Side-chain edits in an antibody Fv against Veg protein

The target was Veg protein from Eubacteriales: MAVQQADINRVRASVSGQLGNKVMIQLDRGRNRVDIQEGVIKGAYPSVFTILVDDENEKNPPQLLSFSYADVLTRDIRMKLC

The starting Fv, with its heavy chain (HC) and light chain (LC) each numbered sequentially, was: VH: QVQLQQSGPRLVRPSQTLSLTCAISGDSVSSNGRAWSWIRQSPSRGLEWLGRTIYFGGWDNDYAVSVKSRITVNPDTSRNQFTLQLNSVTPEDTALYYCARTNEGSDVDAFDYWGQGTLVTVSS VL: QSALTQPASVSGSPGQSITISCTGTSSNVGSMSLVTWYQQHPDKAPKVLLYYYRYRYSGVSSRFSGSKSGNTASLTISGLQAEDQADYHCSSVASYGPYVFGGGTKLTVL

Modelled complex:
């Protein structure tokens, strides 16, 4: 299934409307591995958006992750508002 | 090391365009993930973020809803500076204007360098 | 009516600890984890103290610390000194713009 620019634009608009909100993110790593993290939507840009993710045990500083809007459409990342 | 030097007129008449310039040294306006913002301060509204330009895999601009119909922030890579244009000003736009840097591409994201400030009065 | 609410003023004596609050609304400001604190002396630009509500920026004294609970972030200044007399601002991310500021708090050192 080809990813359409209109679908990307809708994902960008949705992400932009959620700046500062907490999300649970689920990453499909393949090979039956799933990584679940809590973060905050930090920024939205033309091709990518960023999420700031806390370390679960607060041992390390938070980490900035970047994703494309296509990653949401292909379900390489799944996000759920907290 | 990083320094932001502001310039521009201090008096603007109502309905005109307020134009300010922020010259950058010790960094580049096109550095990836660094955002260049305009922030103003007045007694009635305190600090107010107006907008920014950023290069982050491409140029992007973002503006505060309160001014987005009237504001433009532009980078100038050849002079290593960025500008504010605020159209159709009224006396309510009288404020101390700052330019400032954030590092939106980093875990450490704060307005870490500021210009010296320009007090702009909008009056006839 | 700022999206982030701070007390207009606080005061303390040298050597004491004081706390400045910054409270967001759930409709305008998301997680208070993104709170940044600034100190501003008269006629000077603001200077960053804390980011991500609790981490000190480079060169900032350990007398400044941050915490949060619910929709409120707090800046605590221990061992209060005369030079701490300044305005203090919090900022965070809001859905209508990536940066919003509180109304500011004037700290007076008695």
């Amino acid at each position: 299934m080809a990813v359409q620019q209109a679908d990307i634009n809708r994902v960008r608009a949705s992400v932009s409307g959620q700046l500062g909100n907490k999300v649970m993110i689920q990453l499909d790593r393949g090979r039956n591995r799933v990584d679940i993290q809590e973060g905050v939507i930090k920024g939205a840009y033309p091709s990518v958006f960023t999420i700031l993710v806390d370390d679960e045990n607060e041992k390390n500083p938070p980490q900035l992750l970047s994703f494309s809007y296509a990653d949401v459409l292909t379900r390489d990342i799944r996000m759920k508002l907290c | 090391q990083v320094q932001l030097q502001q310039s521009g007129p201090r008096l603007v008449r109502p309905s005109q365009t307020l134009s300010l310039t922020c010259a950058i040294s010790g960094d580049s306006v096109s550095s990836n993930g660094r955002a260049w913002s305009w922030i103003r301060q007045s007694p009635s509204r305190g600090l107010e973020w107006l907008g920014r330009t950023i290069y982050f895999g491409g140029w992007d601009n973002d503006y505060a809803v309160s001014v987005k119909s009237r504001i433009t922030v532009n980078p100038d890579t050849s002079r290593n500076q960025f500008t504010l244009q605020l159209n159709s000003v009224t006396p309510e736009d009288t404020a101390l204007y700052y330019c400032a840097r954030t590092n939106e591409g980093s875990d450490v994201d704060a307005f870490d360098y500021w210009g010296q400030g320009t007090l702009v009065t909008v009056s006839s | 009516q700022s999206a982030l609410t701070q007390p207009a003023s606080v005061s303390g004596s040298p050597g004491q600890s004081i706390t400045i609050s910054c409270t967001g609304t759930s409709s305008n400001v998301g997680s208070m984890s993104l709170v940044t604190w600034y100190q501003q002396h008269p006629d000077k630009a603001p200077k960053v103290l804390l980011y991500y509500y609790r981490y000190r920026y480079s060169g900032v004294s350990s007398r400044f610390s941050g915490s949060k609970s619910g929709n409120t972030a707090s800046l605590t200044i221990s061992g209060l000194q005369a030079e701490d007399q300044a305005d203090y601002h919090c900022s965070s991310v809001a859905s209508y713009g990536p940066y919003v500021f509180g109304g500011g708090t004037k700290l007076t050192v008695l």

Every structure and every effect on binding described here was predicted by computer rather than measured.

Round 1 tried HC Ser106Lys + LC Tyr52Asp. The serine, in CDR-H3, grazed target Leu64, while the tyrosine, in CDR-L2, rested against target Leu52 and Pro62. The variant showed a large loss of predicted affinity and could not be placed reliably on the target. Putting charges beside nonpolar residues was probably costly, though either edit could have been responsible. The starting design remained the parent sequence, the running best on which edits were made.

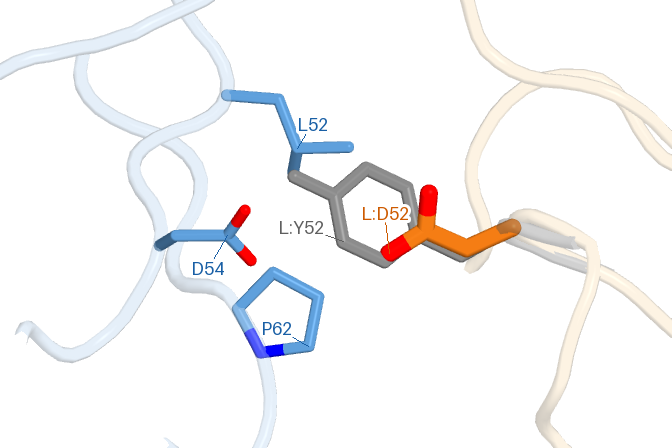
LC Tyr52Asp is overlaid on the parent pose near target Leu52, Asp54 and Pro62, with the old side chain gray, the new one orange and target residues blue. Only one of the repeated predictions is pictured each time, with dashes for its possible hydrogen bonds; the description keeps to bonds found in a majority of the models.

Round 2 made HC Phe56Arg + HC Gly105Leu. The CDR-H2 phenylalanine lay against target Tyr45, and the CDR-H3 glycine just reached target Leu64. This sequence was predicted to bind more loosely. The arginine kept the Tyr45 contact and hydrogen-bonded to target Ser66, but the leucine found no lasting partner, and the salt bridge between HC Asp60 and target Arg12 disappeared. That loss may have outweighed the new contacts.

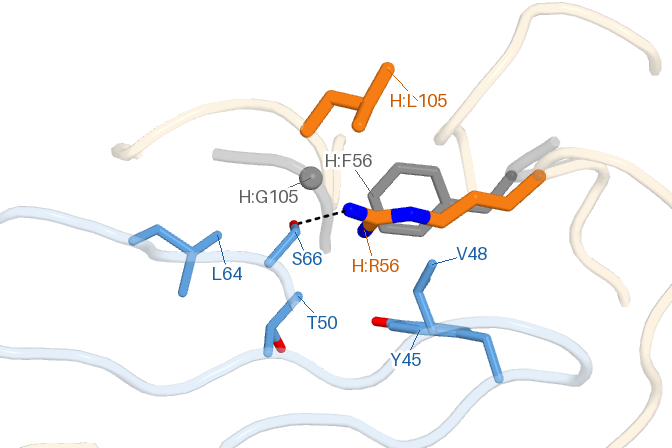
HC Phe56Arg + HC Gly105Leu are shown with target Tyr45, Leu64 and Ser66.

Round 3 tested HC Gly58Glu, at a CDR-H2 position with no stable target contact. The computed binding verdict was favorable, and the variant became the parent sequence. The glutamate leaned on target Pro46 and hydrogen-bonded to target Ser47. Reaching this loop may have helped in this background, although LC contacts shifted too.

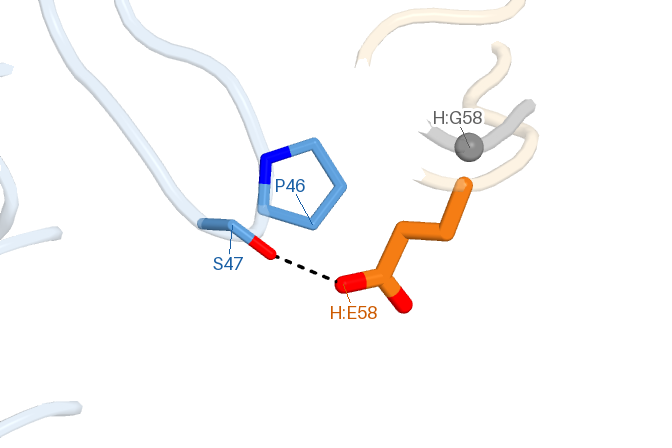
HC Gly58Glu is shown beside target Pro46 and Ser47.

Round 4 combined HC Phe56Pro + HC Asn103Asp. The phenylalanine now touched target Tyr45 and Val48, and the CDR-H3 asparagine brushed target Lys42. Predicted affinity fell sharply. The proline met target Pro46 instead, while the aspartate still only brushed Lys42. HC Glu58 lost its contacts and HC Asp60 its salt bridge, suggesting that proline, with its constrained backbone, had reshaped CDR-H2.

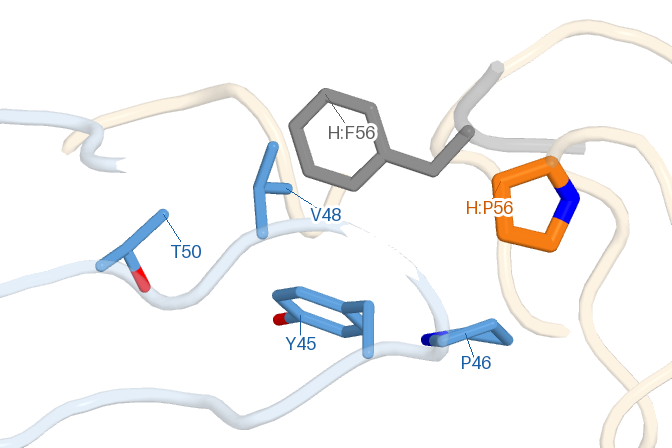
HC Phe56Pro appears with target Tyr45, Pro46 and Val48.

Round 5 introduced HC Ile54Tyr + LC Val29Asn. The CDR-H2 isoleucine contacted target Tyr45, while the CDR-L1 valine had no regular partner. The sequence bound more tightly in the prediction, and both edits were carried forward. The tyrosine spanned target Tyr45 and Pro46. The asparagine hydrogen-bonded to the backbone of target Lys22 and Cys82, and its neighbors LC Asn28 and Gly30 gained bonds to the backbone of target Leu19 and Gly20. Either the broader ring or the polar network could have supplied the gain.

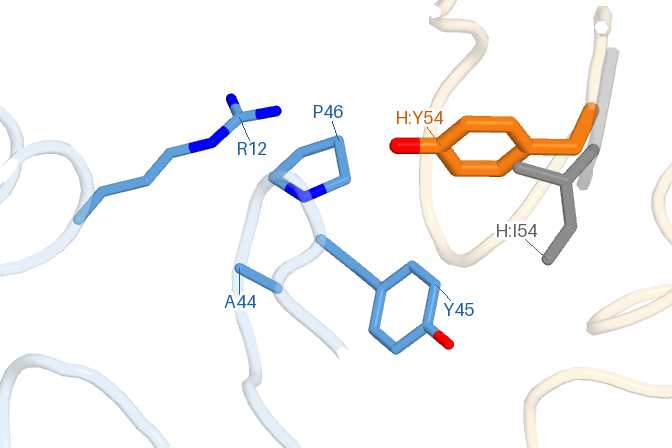
HC Ile54Tyr is drawn with target Arg12, Tyr45 and Pro46.

Round 6 tried HC Asp109Gln + LC Tyr53Asp. The CDR-H3 aspartate formed a salt bridge with target Lys42, and the CDR-L2 tyrosine skimmed target Asp54 and Glu56. The verdict on predicted binding was unfavorable. Glutamine reduced the salt bridge to a hydrogen bond, and the new aspartate made no lasting contact. Giving up a charge pair and adding an acid near other acids were both plausible costs.

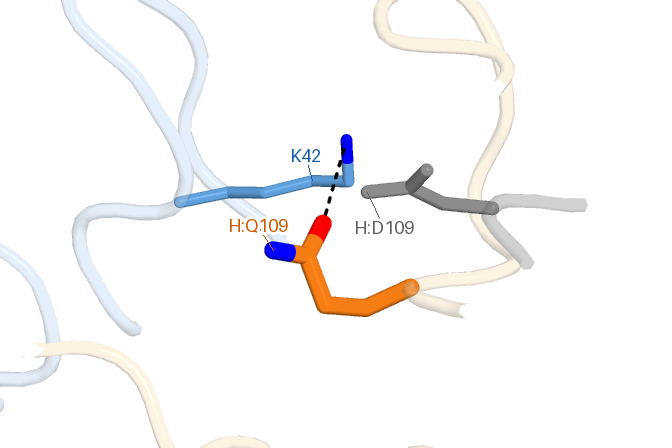
HC Asp109Gln is shown next to target Lys42.

Round 7 made HC Asp107Phe + LC Gly30Asp. The CDR-H3 aspartate hydrogen-bonded to the backbone of target Leu64, and the glycine shared a backbone bond with target Gly20. Modelled binding was looser. The phenylalanine settled on target Pro62. LC Asp30 kept the backbone bond but sat near the like charge of target Glu56, and LC Asn28 and Asn29 lost bonds. Repulsion and a disturbed CDR-L1 may both have contributed.

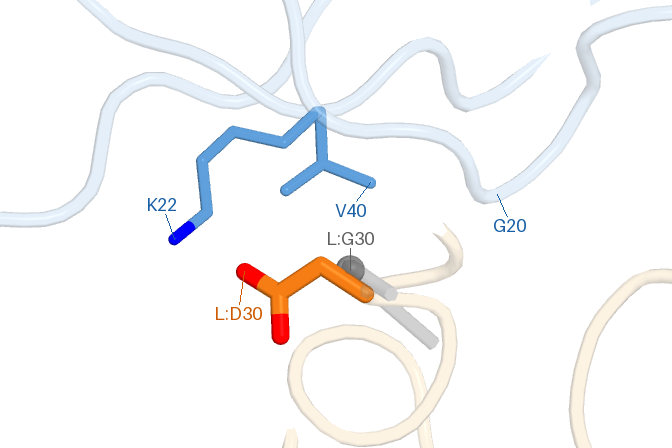
LC Gly30Asp appears with target Gly20, Lys22 and Val40.

Round 8 paired HC Val29Ile + HC Glu58Gly. The CDR-H1 valine had no consistent contact, and the glutamate rested on target Pro46. The computed verdict was neutral, so the parent sequence kept HC Glu58. The isoleucine found no partner, and the glycine only grazed Pro46. The glutamate's bond to target Ser47 was already absent from this parent, which may explain why it seemed dispensable here.

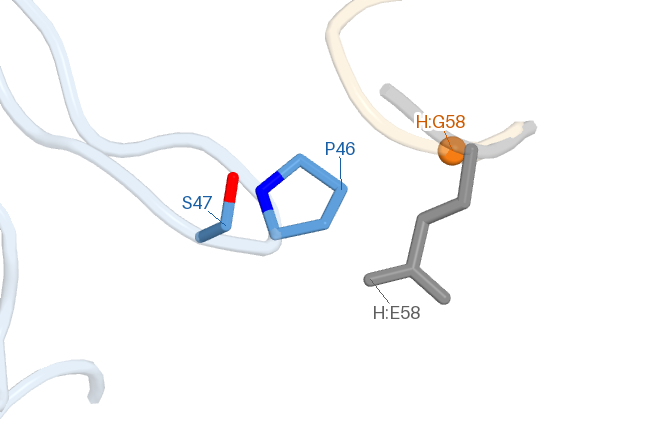
HC Glu58Gly is drawn beside target Pro46 and Ser47.

Round 9 tested HC Phe56Tyr + LC Tyr55Arg. The phenylalanine lay on target Tyr45 and Val48, while the CDR-L2 tyrosine touched target Pro62 and hydrogen-bonded to target Asp54. Predicted affinity stayed about level, and the pair was not kept. HC Tyr56 preserved the ring contacts. The arginine formed a salt bridge with Asp54, bonded to the backbone of target Glu58 and Asn60, and lay along target Pro61 and Pro62, apparently an even trade.

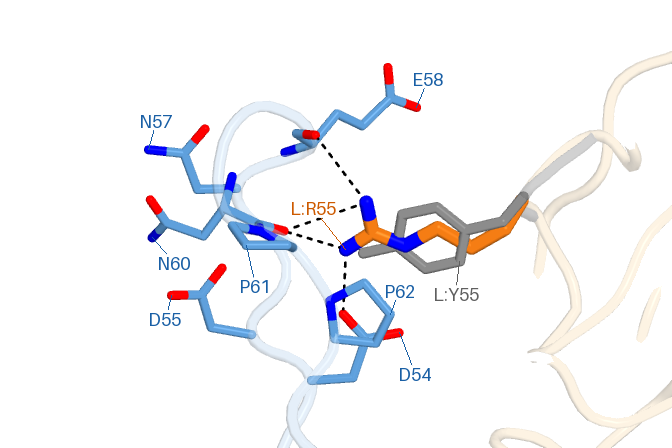
LC Tyr55Arg is shown among target Asp54, Glu58, Asn60, Pro61 and Pro62.

Round 10 combined HC Asp60Trp + LC Val93Leu. The CDR-H2 aspartate paired with target Arg12 and touched target Pro46, and the CDR-L3 valine sat against target Leu19. The sequence was predicted to bind far more loosely. Tryptophan kept only the Pro46 contact, HC Phe56 slipped off target Tyr45, and the leucine met target Lys42 instead of Leu19. The missing charge pair and the extra bulk were both likely causes.

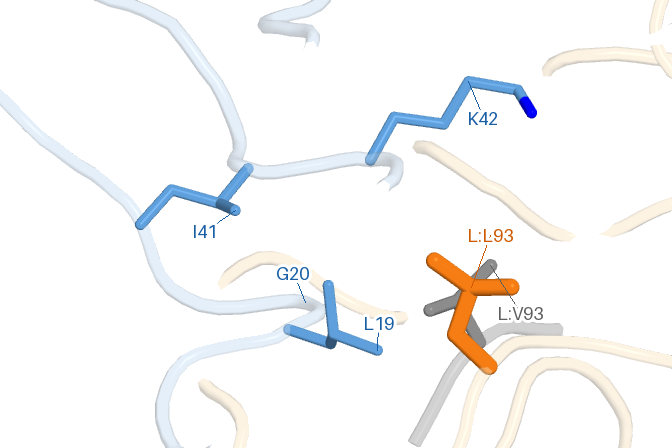
LC Val93Leu appears with target Leu19, Gly20 and Lys42.

Round 11 tried HC Arg52Trp, replacing a CDR-H2 residue in glancing contact with target Tyr45. The modelled binding verdict was unfavorable. The tryptophan engaged Tyr45 no better, and LC Ser95 lost its contact with target Gly17. These small changes did not clearly explain the result.

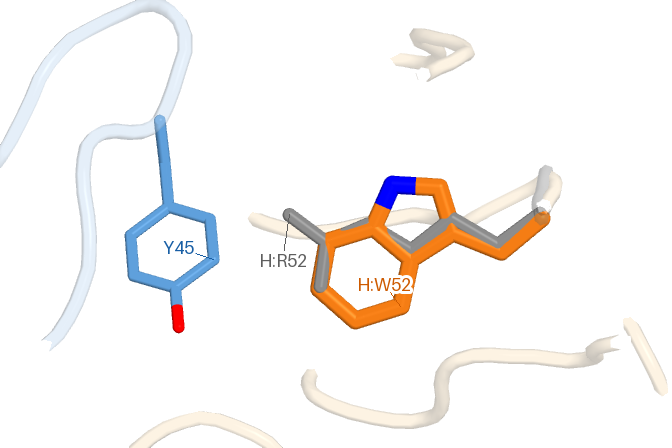
HC Arg52Trp is drawn near target Tyr45.

Round 12 made HC Asp60Met alone, at the position that paired with target Arg12 and touched target Pro46. The variant lost predicted affinity. Methionine still reached Pro46 but could not form the salt bridge, and HC Glu58 came away from that proline. Because neither methionine nor tryptophan carried a charge, the aspartate's value probably lay in its attraction to Arg12.

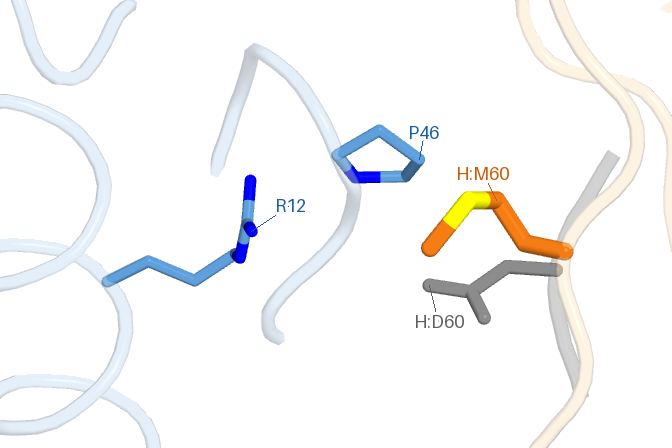
HC Asp60Met is shown with target Arg12 and Pro46.

Round 13 introduced HC Tyr54Leu + LC Asn29Val. The tyrosine covered target Tyr45 and Pro46, and the asparagine bonded to the backbone of target Lys22 and Cys82. This sequence was expected to bind less tightly. Leucine reached only Tyr45, valine made no stable contact, and neighboring CDR-L1 bonds vanished. The contacts added in round 5 seemed to matter, but their contributions were again mixed together.

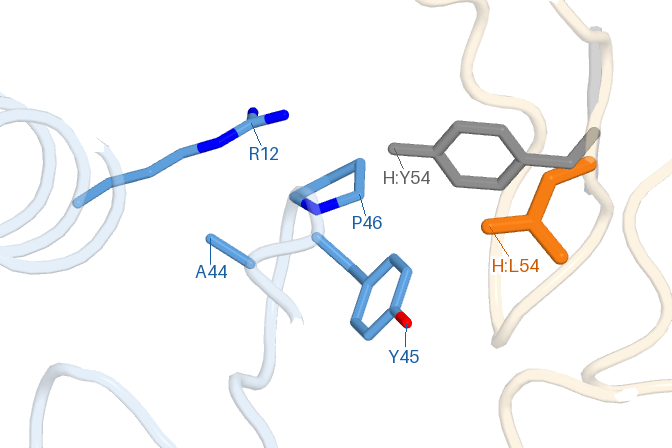
HC Tyr54Leu appears beside target Arg12, Tyr45 and Pro46.

Round 14 tested HC Ser106Leu, where the serine lightly touched target Leu64. The computed verdict on binding was unfavorable. Leucine made no fuller contact, and HC Asp107 lost its bond to the Leu64 backbone, although CDR-L3 gained contacts. Together with the lysine in round 1, this suggested that larger side chains fit poorly at this point in the loop.

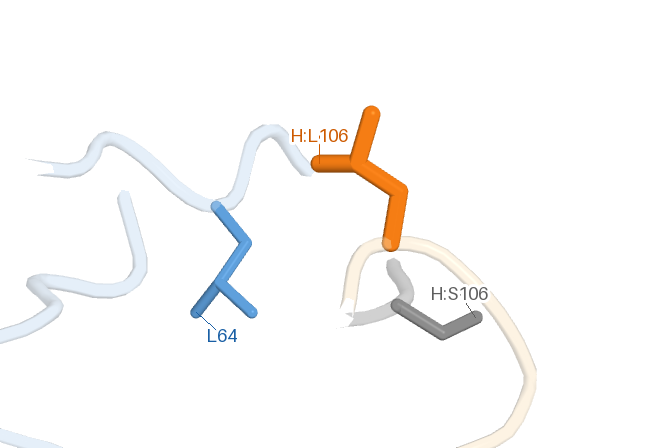
HC Ser106Leu is drawn next to target Leu64.

Round 15 tried LC Leu34Glu. This CDR-L1 leucine nestled against Val40, Lys42 and Leu52 on the target's strands. The loss of predicted affinity was large, and no dependable binding pose emerged. Although the lysine offered an opposite charge, the site was probably too nonpolar to repay the cost of stripping water from a glutamate.

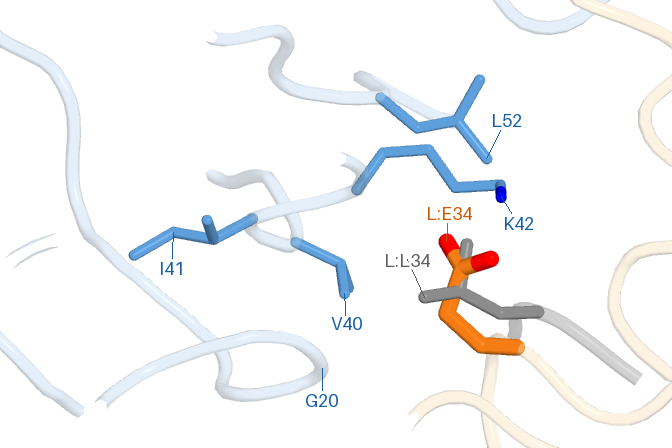
LC Leu34Glu is shown with target Val40, Lys42 and Leu52.

Round 16 paired LC Asn29Val + LC Tyr55Arg. The asparagine held the backbone of target Lys22 and Cys82, and the tyrosine contacted target Asp54 and Pro62. The sequence was predicted to bind about as tightly as the parent sequence, which stayed in place. Valine lost those bonds, while arginine bonded to the backbone of target Glu58, Lys59 and Asn60. The HC Asp107 hydrogen bond and HC Asp109 salt bridge also went. Either new contacts compensated, or these interactions were dispensable and HC Tyr54 mattered more in rounds 5 and 13.

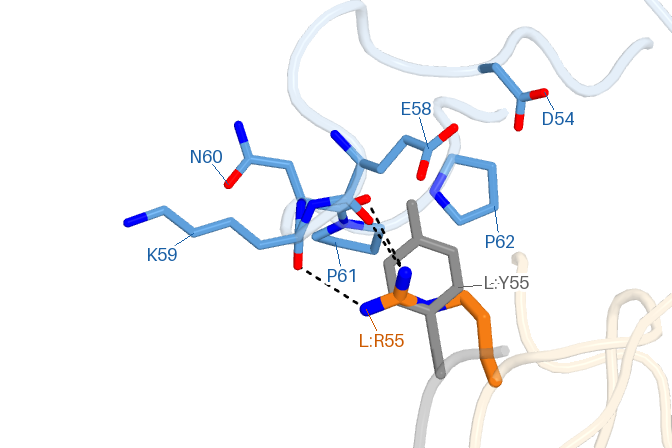
LC Tyr55Arg appears with target Asp54, Glu58, Lys59, Asn60 and Pro62.

Round 17 made HC Phe56Tyr + HC Ala110Gly. The phenylalanine rested on target Tyr45 and Val48, and the CDR-H3 alanine had no persistent contact. The predicted binding verdict was favorable, and both edits entered the parent sequence. Tyrosine kept the same partners and glycine gained none. Elsewhere, LC Ser95 gained a backbone bond with target Leu19, and HC Glu104 lost a salt bridge with target Lys42. The contacts offered no clear explanation. Round 9's neutral result hinted at a role for glycine's flexibility, but neither edit was tested alone.

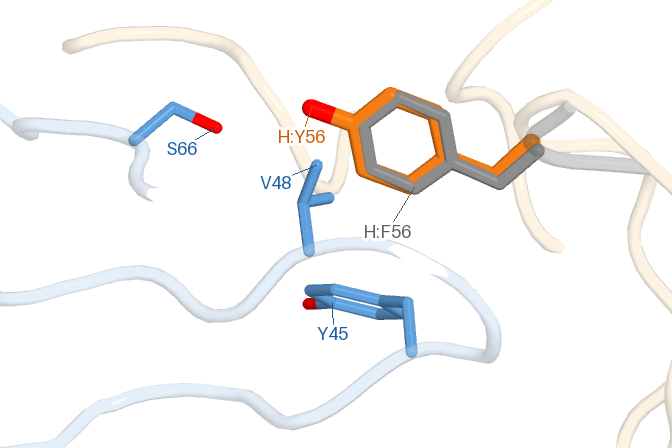
HC Phe56Tyr is drawn with target Tyr45, Val48 and Ser66.

Round 18 tested LC Val93Ile + LC Pro98Ala in CDR-L3. The valine lay against target Leu19, which the proline only brushed. Predicted affinity was essentially unchanged, and the edits were not kept. Alanine made no stable contact, but isoleucine held Leu19, perhaps because it branches close to the backbone as valine does, unlike the leucine of round 10.

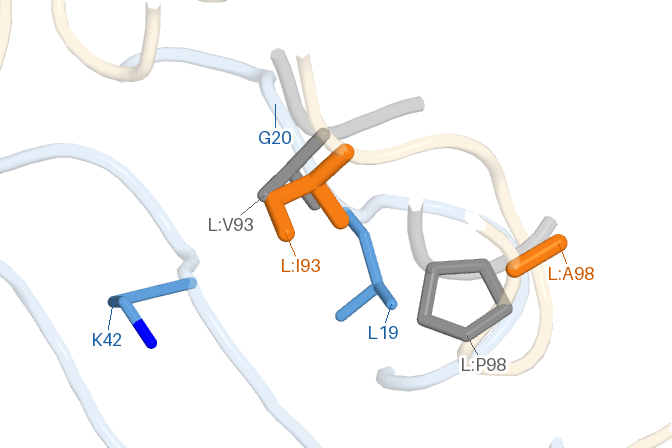
LC Val93Ile + LC Pro98Ala are shown near target Leu19, Gly20 and Lys42.

The best design overall came from round 17 and was predicted to bind far better than the start. It carried HC Ile54Tyr + HC Phe56Tyr + HC Gly58Glu + HC Ala110Gly + LC Val29Asn.

Its sequence was: VH: QVQLQQSGPRLVRPSQTLSLTCAISGDSVSSNGRAWSWIRQSPSRGLEWLGRTYYYGEWDNDYAVSVKSRITVNPDTSRNQFTLQLNSVTPEDTALYYCARTNEGSDVDGFDYWGQGTLVTVSS VL: QSALTQPASVSGSPGQSITISCTGTSSNNGSMSLVTWYQQHPDKAPKVLLYYYRYRYSGVSSRFSGSKSGNTASLTISGLQAEDQADYHCSSVASYGPYVFGGGTKLTVL

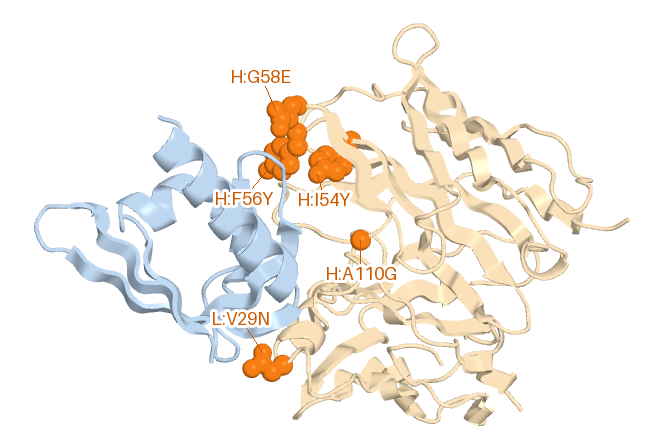
The whole final complex shows the target in pale blue and the binder in pale orange, with side chains that differ from the start as orange spheres.

Against this target, the predictions favored aromatic and nonpolar contacts supported by well-placed charges. In CDR-H2, that meant tyrosine at HC 54 over target Tyr45 and Pro46, phenylalanine or tyrosine at HC 56 against target Tyr45 and Val48, and aspartate at HC 60 facing target Arg12. On the other chain, it meant leucine at LC 34 against target Val40, Lys42 and Leu52, tyrosine at LC 52 on target Leu52 and Pro62, and valine or isoleucine at LC 93 on target Leu19. Of these, only HC Asp60 and LC Leu34 were supported by single edits.

The favored design also had HC Glu58 on target Pro46, HC Asp109 paired with target Lys42, and HC Asp107 and LC Asn29 bonding to target backbone, though each interaction was weakened or absent in a neutral variant. LC 55 appeared to accept tyrosine or arginine. The predictions argued against acids on the nonpolar patch around target Leu52 or near target Asp54 and Glu56, against losing the aromatic ring at HC 56 or the charge at HC 60, and against tryptophan at HC 52 or extra bulk at HC 106.